Interviewer: This site mixes greasy and charged side chains along a set of strands, so a binder has to cover the former without stranding the latter. The target is a PH domain-containing protein from Mariprofundus, possibly just one domain of it.

Target: MPESQSTFIWYHAENLNMSEMKKWLKLVKEQTGAECRLYVRRKEGKTTFMESYADISPATTMAIEGLAAAHPLFNGISRRAESFLRIDEL

Starting minibinder: DLPFFAFAPLPGLPADPELYRRALRAFRAELRRRGEAGLVAELSVFLPLDPSPDSGAPIADAIVVPEGEDERLFDRFRRTLERVAAERAAE

Predicted complex (target, then binder):
Amino acid sequence: MPESQSTFIWYHAENLNMSEMKKWLKLVKEQTGAECRLYVRRKEGKTTFMESYADISPATTMAIEGLAAAHPLFNGISRRAESFLRIDEL
Amino acid sequence: DLPFFAFAPLPGLPADPELYRRALRAFRAELRRRGEAGLVAELSVFLPLDPSPDSGAPIADAIVVPEGEDERLFDRFRRTLERVAAERAAE
Repeated sequence: MPESQSTFIWYHAENLNMSEMKKWLKLVKEQTGAECRLYVRRKEGKTTFMESYADISPATTMAIEGLAAAHPLFNGISRRAESFLRIDEL
Repeated sequence: DLPFFAFAPLPGLPADPELYRRALRAFRAELRRRGEAGLVAELSVFLPLDPSPDSGAPIADAIVVPEGEDERLFDRFRRTLERVAAERAAE
């Protein structure tokens, strides 16, 4: 396939800080092997986080979300996973 | 460093990978011509595989304009995309 697939997990959260987010991403890597690129957008008082994972399997996505579901950091936060096609020039 | 940004389908244009590929190729060539080759490696374009239904707000709107980053760069890519779309329609 000329284009890669990425899994993006995004959510709105007003009170998460980057120190807590770094710990979360370290846990994800340690427990699942998945490496995340994290995007954060702050606009009009709303903060949106997006965890981007290149080329991970559905089983790995399920493992990540299982960790998140059990992690108090995300209590009350609705995480949404979507798949994207990364466009290359070919 | 964060990748420069992800994209939504733009209003009035389909989420057609070939259209965005042509636009990305043209835009990267423009960056190189203008001496902005450093941006080429950091520019990533993503299209939703399912332009659906479960985001209460489309994720694309949430991430199309990177916080504090070069809104001018996004607008430049949009113009290139619109130009390429018009060229393809004329073919």

How should we take the results?

Designer: All structures and effects on binding are computed, and none has been tested experimentally.

Interviewer: The first variant makes the binder substitutions L24F+L49N, in the first helix and a loop.

Designer: The starting design has no reliable placement, so their contacts are unknown. Computed binding goes down. The variant is also unplaced, leaving no structural explanation.

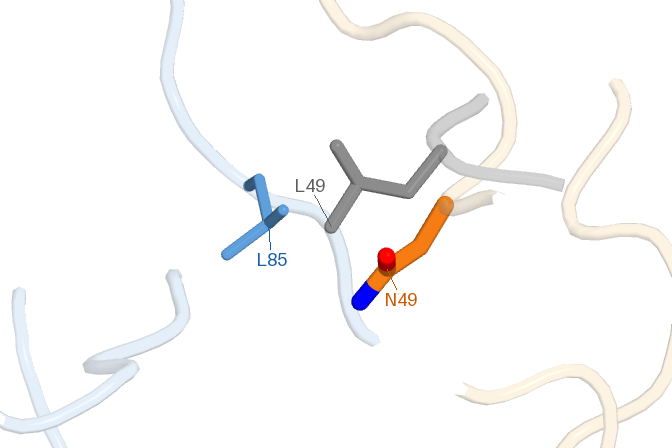
L49N overlaid near target L85, with the old side chain gray, the new one orange and target residues blue. The close-ups each come from a single predicted structure, whose polar contacts are dashed; the text counts only contacts that most of the models share.

Interviewer: What about L24H+R28K, both in that helix?

Designer: Again there are no known contacts to start from. This variant is less likely to bind, by the model, and its position stays uncertain.

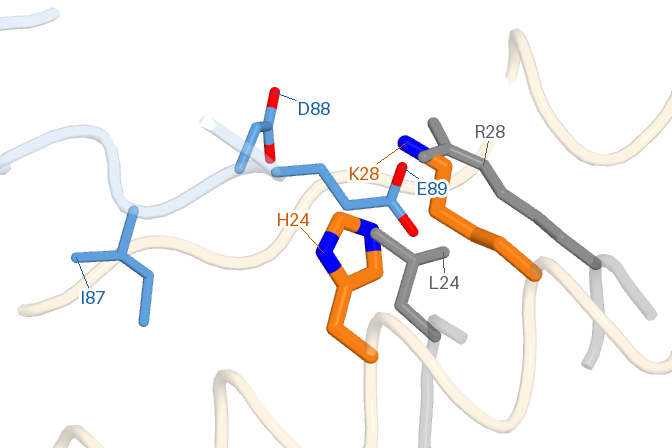
L24H+R28K near target I87, D88 and E89.

Interviewer: And P17M+R28V, in the same helix?

Designer: Neither old residue has a known partner. Computed binding falls, with no dependable pose to say why. The start remains the working design.

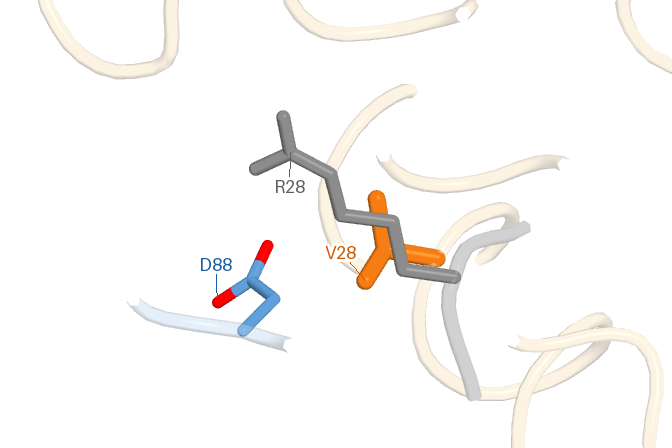
R28V overlaid near target D88.

Interviewer: Next is F4H+F46Y+P48R, on the first and second strands.

Designer: From that unplaced start, computed binding goes up, and this becomes the working design, now with a defined pose. Y46 lies against target S6, F8, F84 and R86. R48 forms a salt bridge with target E82 and rests on F84, while H4 grazes target Y39, V40 and R42. Replacing proline restores a backbone NH and adds a useful charge, which may help, but no substitution is isolated.

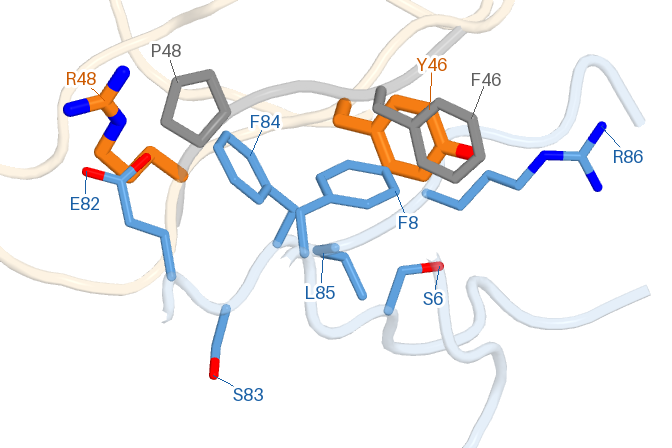
F46Y+P48R with target S6, F8 and E82 through R86.

Interviewer: What happens with Y46F+L47E+R48P?

Designer: Y46 and R48 have the contacts just described, and between them L47 makes a backbone hydrogen bond with target L85 and touches I87. Computed binding drops. F46 keeps the same neighbors, but E47 loses target I87 and P48 cannot pair with target E82. That missing salt bridge is a plausible cost, despite new contacts elsewhere.

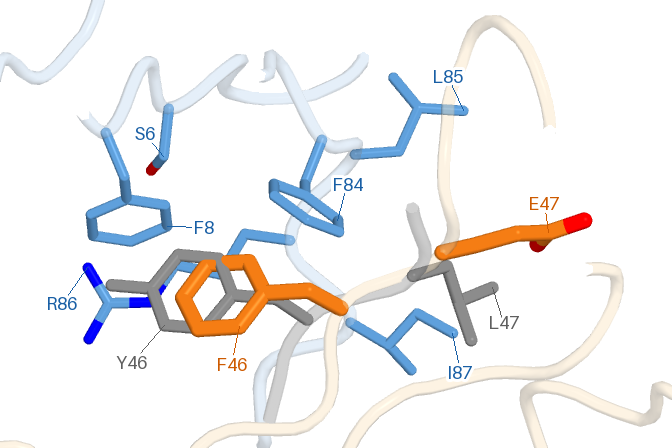
Y46F+L47E with target S6, F8 and F84 through I87.

Interviewer: Consider H4Y+L47R+L49R+D61L.

Designer: H4 and L47 sit as before. L49 bonds backbone to backbone with target S83 and covers Q5, F84 and L85, while D61, on the third strand, brushes target F84. Computed binding is about level, so the working design stands. Y4 reaches target R41 and R42, and R47 pairs with target E3, but R49 retains only target S83 and L61 has no partner. Gains and losses may cancel, with the backbone bonds surviving.

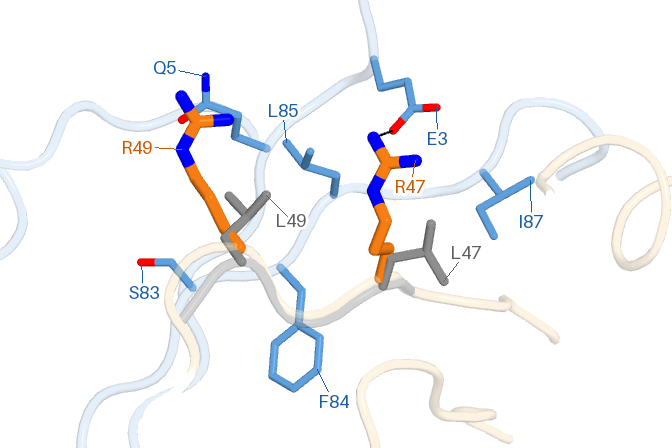
L49R+L47R with target E3, Q5, S83, F84, L85 and I87.

Interviewer: What about L2Q+F7M?

Designer: L2, in the opening loop, nestles among target M18, L38, V40 and F49. F7, on the first strand, meets target F8, M50 and F84. The variant is about as likely to bind, by the model, and is not kept. Q2 holds only target M18 and V40, and M7 has no lasting contact. A new hydrogen bond from H4 to the target's V40 backbone may compensate.

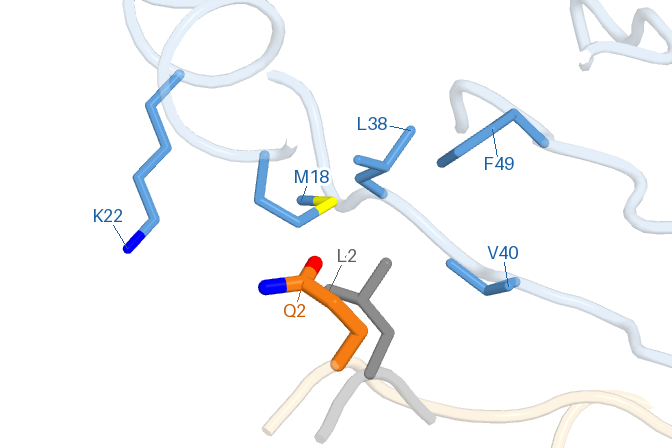
L2Q with target M18, K22, L38, V40 and F49.

Interviewer: Then comes F7L+P17A+L24K+L47E.

Designer: F7 and L47 are as described, while P17 touches target L85 and L24 touches target E89. Computed binding rises, making this the working design. K24 forms a salt bridge with target D88, though near the like-charged R86. L7 meets target F8 and W10, A17 skims target I87, and E47 keeps leucine's contacts. Binder S44 and V45 gain hydrogen bonds to target R86 and D88. Lysine plausibly suits this acidic tail, but the credit is shared.

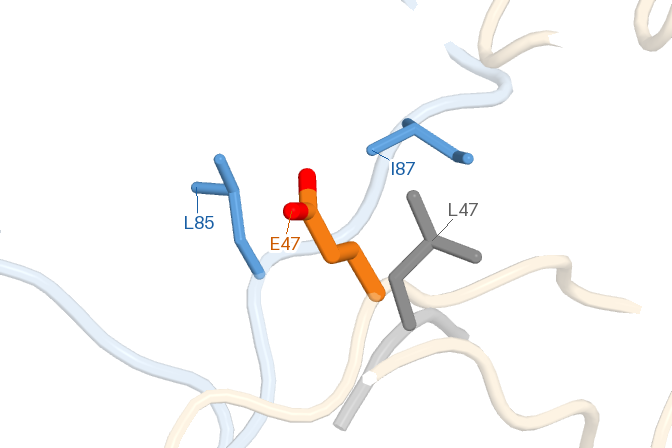
L47E with target L85 and I87.

Interviewer: How does L7A+E47D+E67I fare?

Designer: L7 contacts target F8 and W10, E47 holds target L85 and I87, and loop residue E67 leans on target R42. Computed binding goes down sharply, and the pose becomes unreliable. Alanine offers the aromatic rings less surface and aspartate favors strands poorly, so either could contribute.

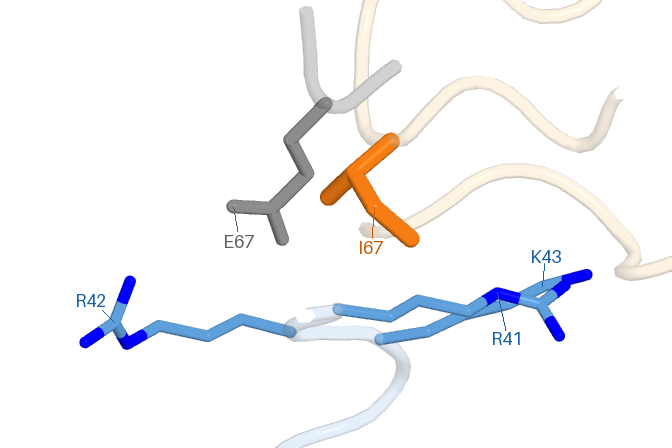
E67I overlaid near target R41, R42 and K43.

Interviewer: And A15L+A17M+Y46E+D70E?

Designer: A15, in a loop, and A17 both graze target I87. Y46 spans target S6, F8 and F84 through R86, and D70, in the second helix, skims target R41. This variant is far less likely to bind, by the model, and has no settled placement. Putting a carboxylate where a ring covered two phenylalanines is my main suspect.

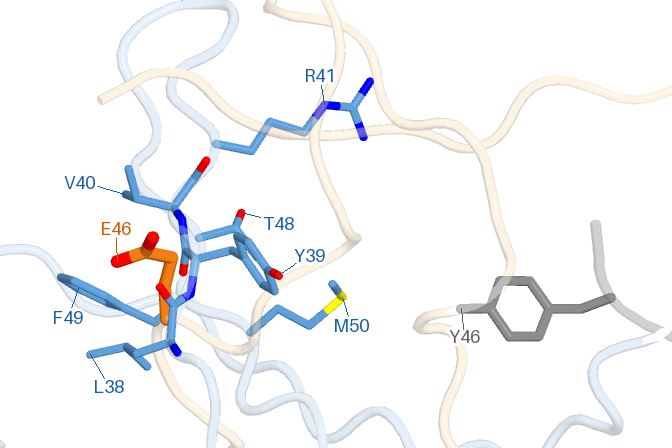
Y46E overlaid with target L38 through R41 and T48 through M50.

Interviewer: What of P3V+V45K+A62I?

Designer: Loop residue P3 touches target Y39 and bonds to the V40 backbone. V45, on the second strand, lies against and hydrogen-bonds with target I87 and D88. A62, on the third, has no steady partner. Computed binding falls steeply, with no trustworthy pose. Losing proline's rigidity or valine's strand preference could disturb the backbone pairing.

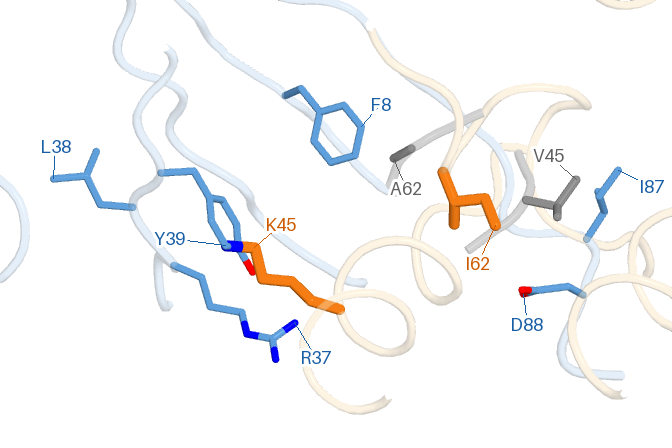
V45K+A62I overlaid with target F8, R37, L38, Y39, I87 and D88.

Interviewer: Next, K24N+E42Q+L49Q.

Designer: K24 pairs with target D88, and second-strand E42 with target R37. L49 covers target P2, Q5 and S83 through L85. Computed binding goes down and the pose shifts. Both salt bridges vanish, N24 only brushes target I87, and Q49 retains just target S83. Since L49R shed similar contacts in a variant that held level, the lost charges seem the likelier cause.

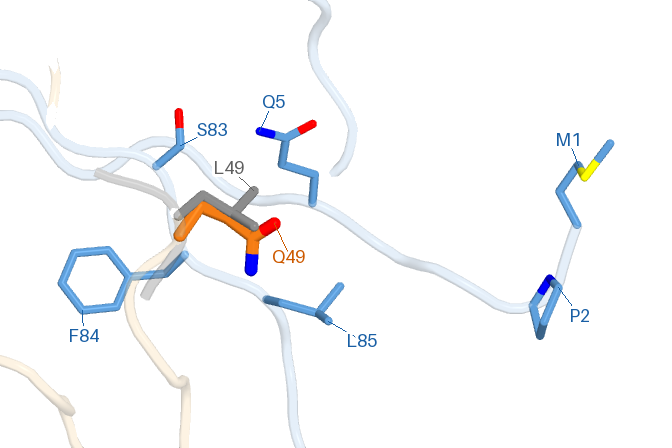
L49Q with target M1, P2, Q5 and S83 through L85.

Interviewer: What about A15D+K24L+S44G?

Designer: A15 grazes target I87, K24 has its bridge to target D88, and second-strand S44 hydrogen-bonds with target R86. By the model, this variant is much less likely to bind. D15 has no partner, G44 only skims target R86 and D88, and L24 touches D88 without balancing its charge. Binder Y20 and R21 also lose contacts with the target's tail. Losing lysine may matter, though binder R28 takes over a bridge to D88.

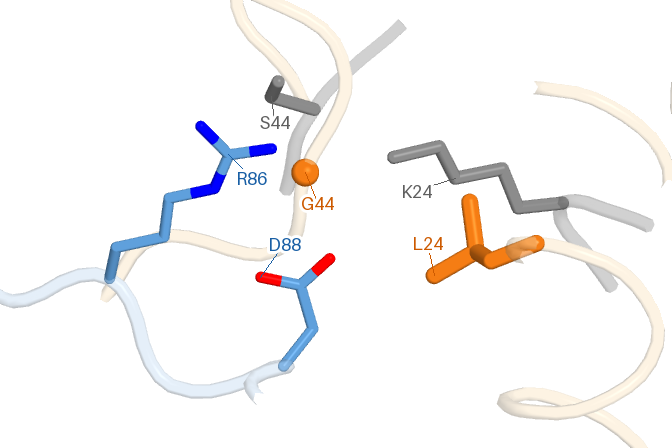
S44G+K24L with target R86 and D88.

Interviewer: And A15V+R48K+A62P?

Designer: A15 lightly touches target I87, R48 engages target E82 and F84, and A62 is free of the target. Computed binding drops heavily, and placement is uncertain. Lysine keeps the charge but lacks arginine's flat end, while proline could disrupt the third strand. Their effects cannot be separated.

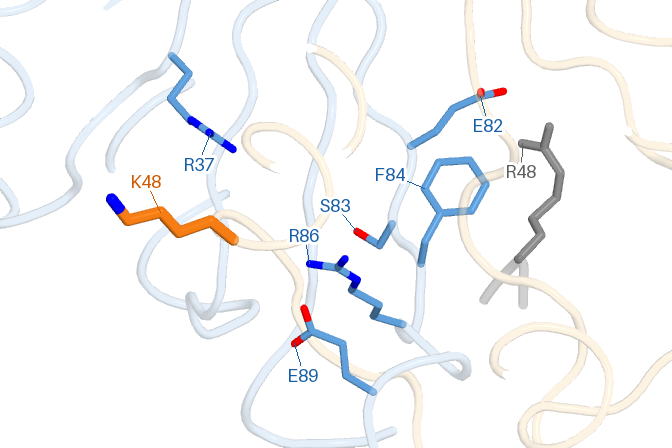
R48K overlaid with target R37, E82, S83, F84, R86 and E89.

Interviewer: Now S44G+A62L+D70E.

Designer: S44 bonds to target R86, A62 has no partner, and D70 grazes target R41. Computed binding goes up, and this becomes the working design. L62 reaches target F8, plausibly adding hydrophobic cover. G44 gives up serine's bond, but target R86 gains a salt bridge from binder E42 and a hydrogen bond from the L43 backbone. E70 remains peripheral. S44G and D70E both appeared in heavy losses, so their companions evidently matter.

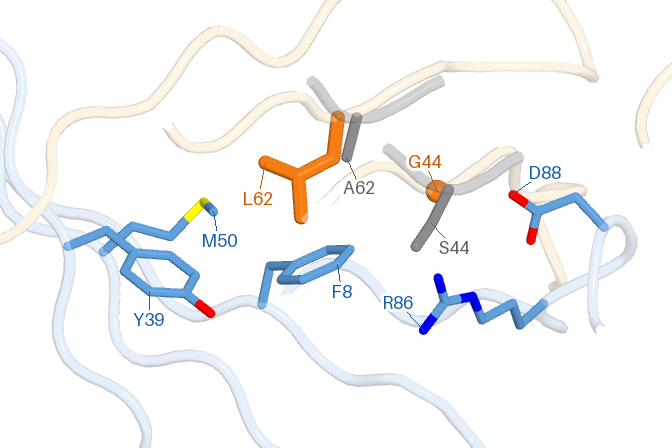
S44G+A62L with target F8, Y39, M50, R86 and D88.

Interviewer: What does H4V+R48I+L49W+E70Q do?

Designer: H4 rests on target V40, R48 on target E82 and F84, and L49 on the patch around target S83, while E70 skims target R41. The variant is far less likely to bind, by the model, and lacks a credible pose. Isoleucine cannot form the bridge to E82, and tryptophan may be too bulky.

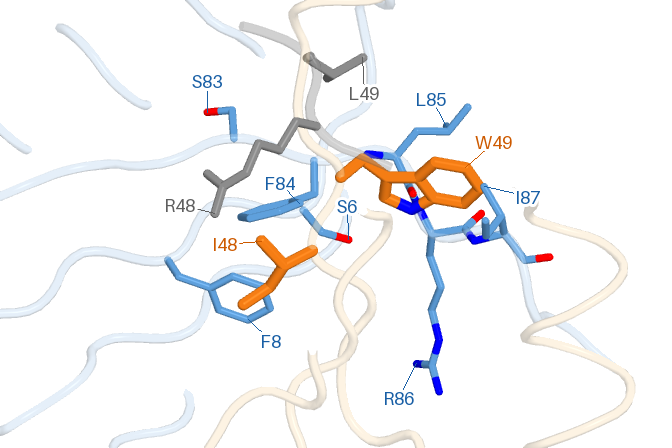
L49W+R48I overlaid with target S6, F8 and S83 through I87.

Interviewer: How about L2F+R21E+R25Y?

Designer: L2 sits among target M18, L38, V40 and F49. In the first helix, R21 contacts target D88 and L90, and R25 has no steady partner. Computed binding plunges, leaving the pose in doubt. Glutamate beside target D88 could be repelled, or phenylalanine could crowd leucine's niche.

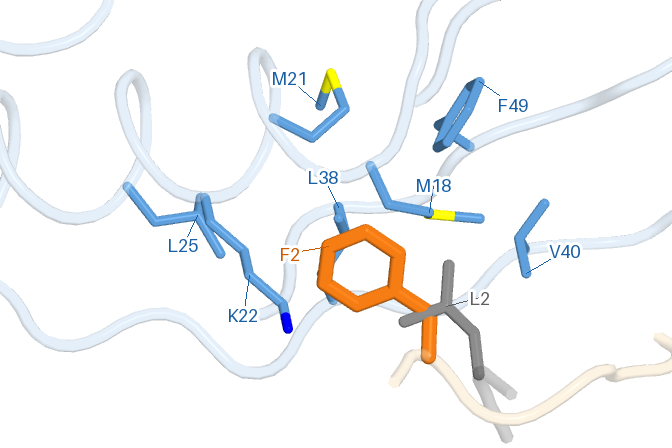
L2F with target M18, M21, K22, L25, L38, V40 and F49.

Interviewer: And L43V+D61A?

Designer: L43 bonds to target R86 through its backbone, and D61 now has no target contact. This variant is more likely to bind, by the model, and becomes the working design. V43 keeps that bond and A61 touches nothing on the target, so contacts don't explain the gain. Valine might steady the binder's own strand.

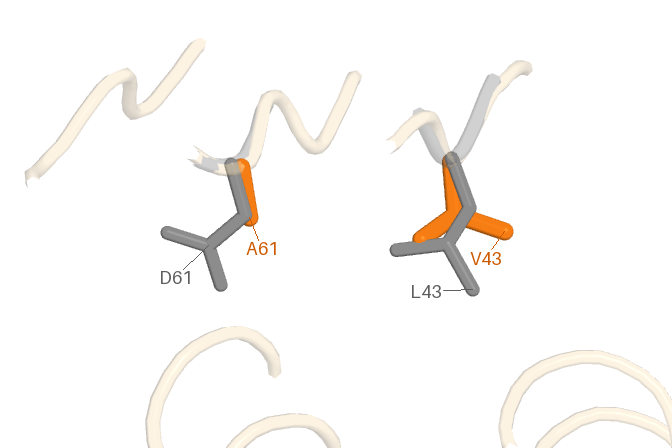
L43V+D61A, with no target residue close enough to draw.

Interviewer: What about R21Q+V43D+E47R?

Designer: R21 contacts target D88 and L90, bonding to the latter's backbone. V43 bonds to target R86, and E47 holds target L85 and I87. Computed binding is essentially unchanged, so the working design stays. Q21 bonds to the target's E89 backbone instead, and D43 and R47 preserve their backbone bonds. D43 sits near the like-charged target D88, perhaps offsetting added helix contacts with target L90.

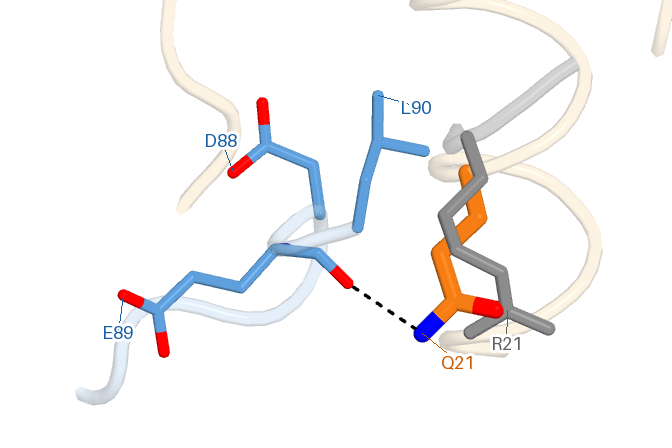
R21Q with target D88, E89 and L90.

Interviewer: Which design comes out best overall?

Designer: The one carrying F4H+F46Y+P48R, F7L+P17A+L24K+L47E, S44G+A62L+D70E and L43V+D61A. Its computed binding is far above the start's, and its interface is confidently predicted.

Final design: DLPHFALAPLPGLPADAELYRRAKRAFRAELRRRGEAGLVAEVGVYERLDPSPDSGAPIAALIVVPEGEEERLFDRFRRTLERVAAERAAE

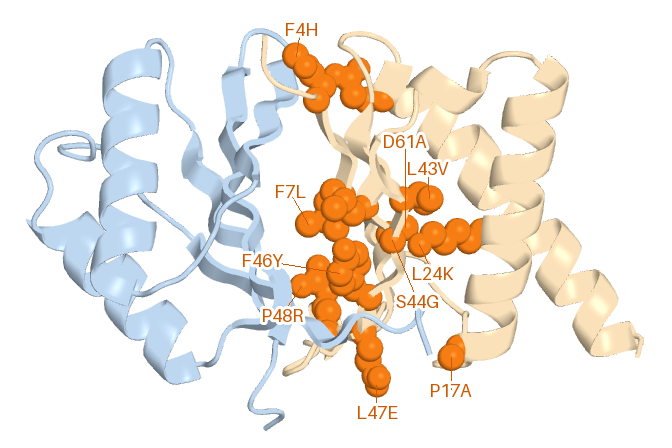
The whole final complex, with the target pale blue, the binder pale orange and side chains that differ from the start as orange spheres.

Interviewer: So what does this target want from a binder?

Designer: The predictions favor backbone pairing in two places: binder V45, E47 and L49 with target I87, L85 and S83, and binder P3 and F5 with target V40. Position 47 accepts leucine, glutamate or arginine, suggesting that its backbone matters most.

They also favor hydrophobic cover, with an aromatic at binder position 46 over target F8 and F84, leucines at 7 and 62 against target F8, and binder L2 and F5 on the patch around target V40. Complementary charges surround this: binder R48 with target E82, binder K24 with target D88, binder E42 with target R37 and R86, and binder E71 with target K43.

Variants that remove those first three charges, put an acid at binder position 21 or 46, or place proline at 48 or 62 all have lower computed binding. Those are the changes to avoid, though each came with other substitutions and its individual cost is an inference.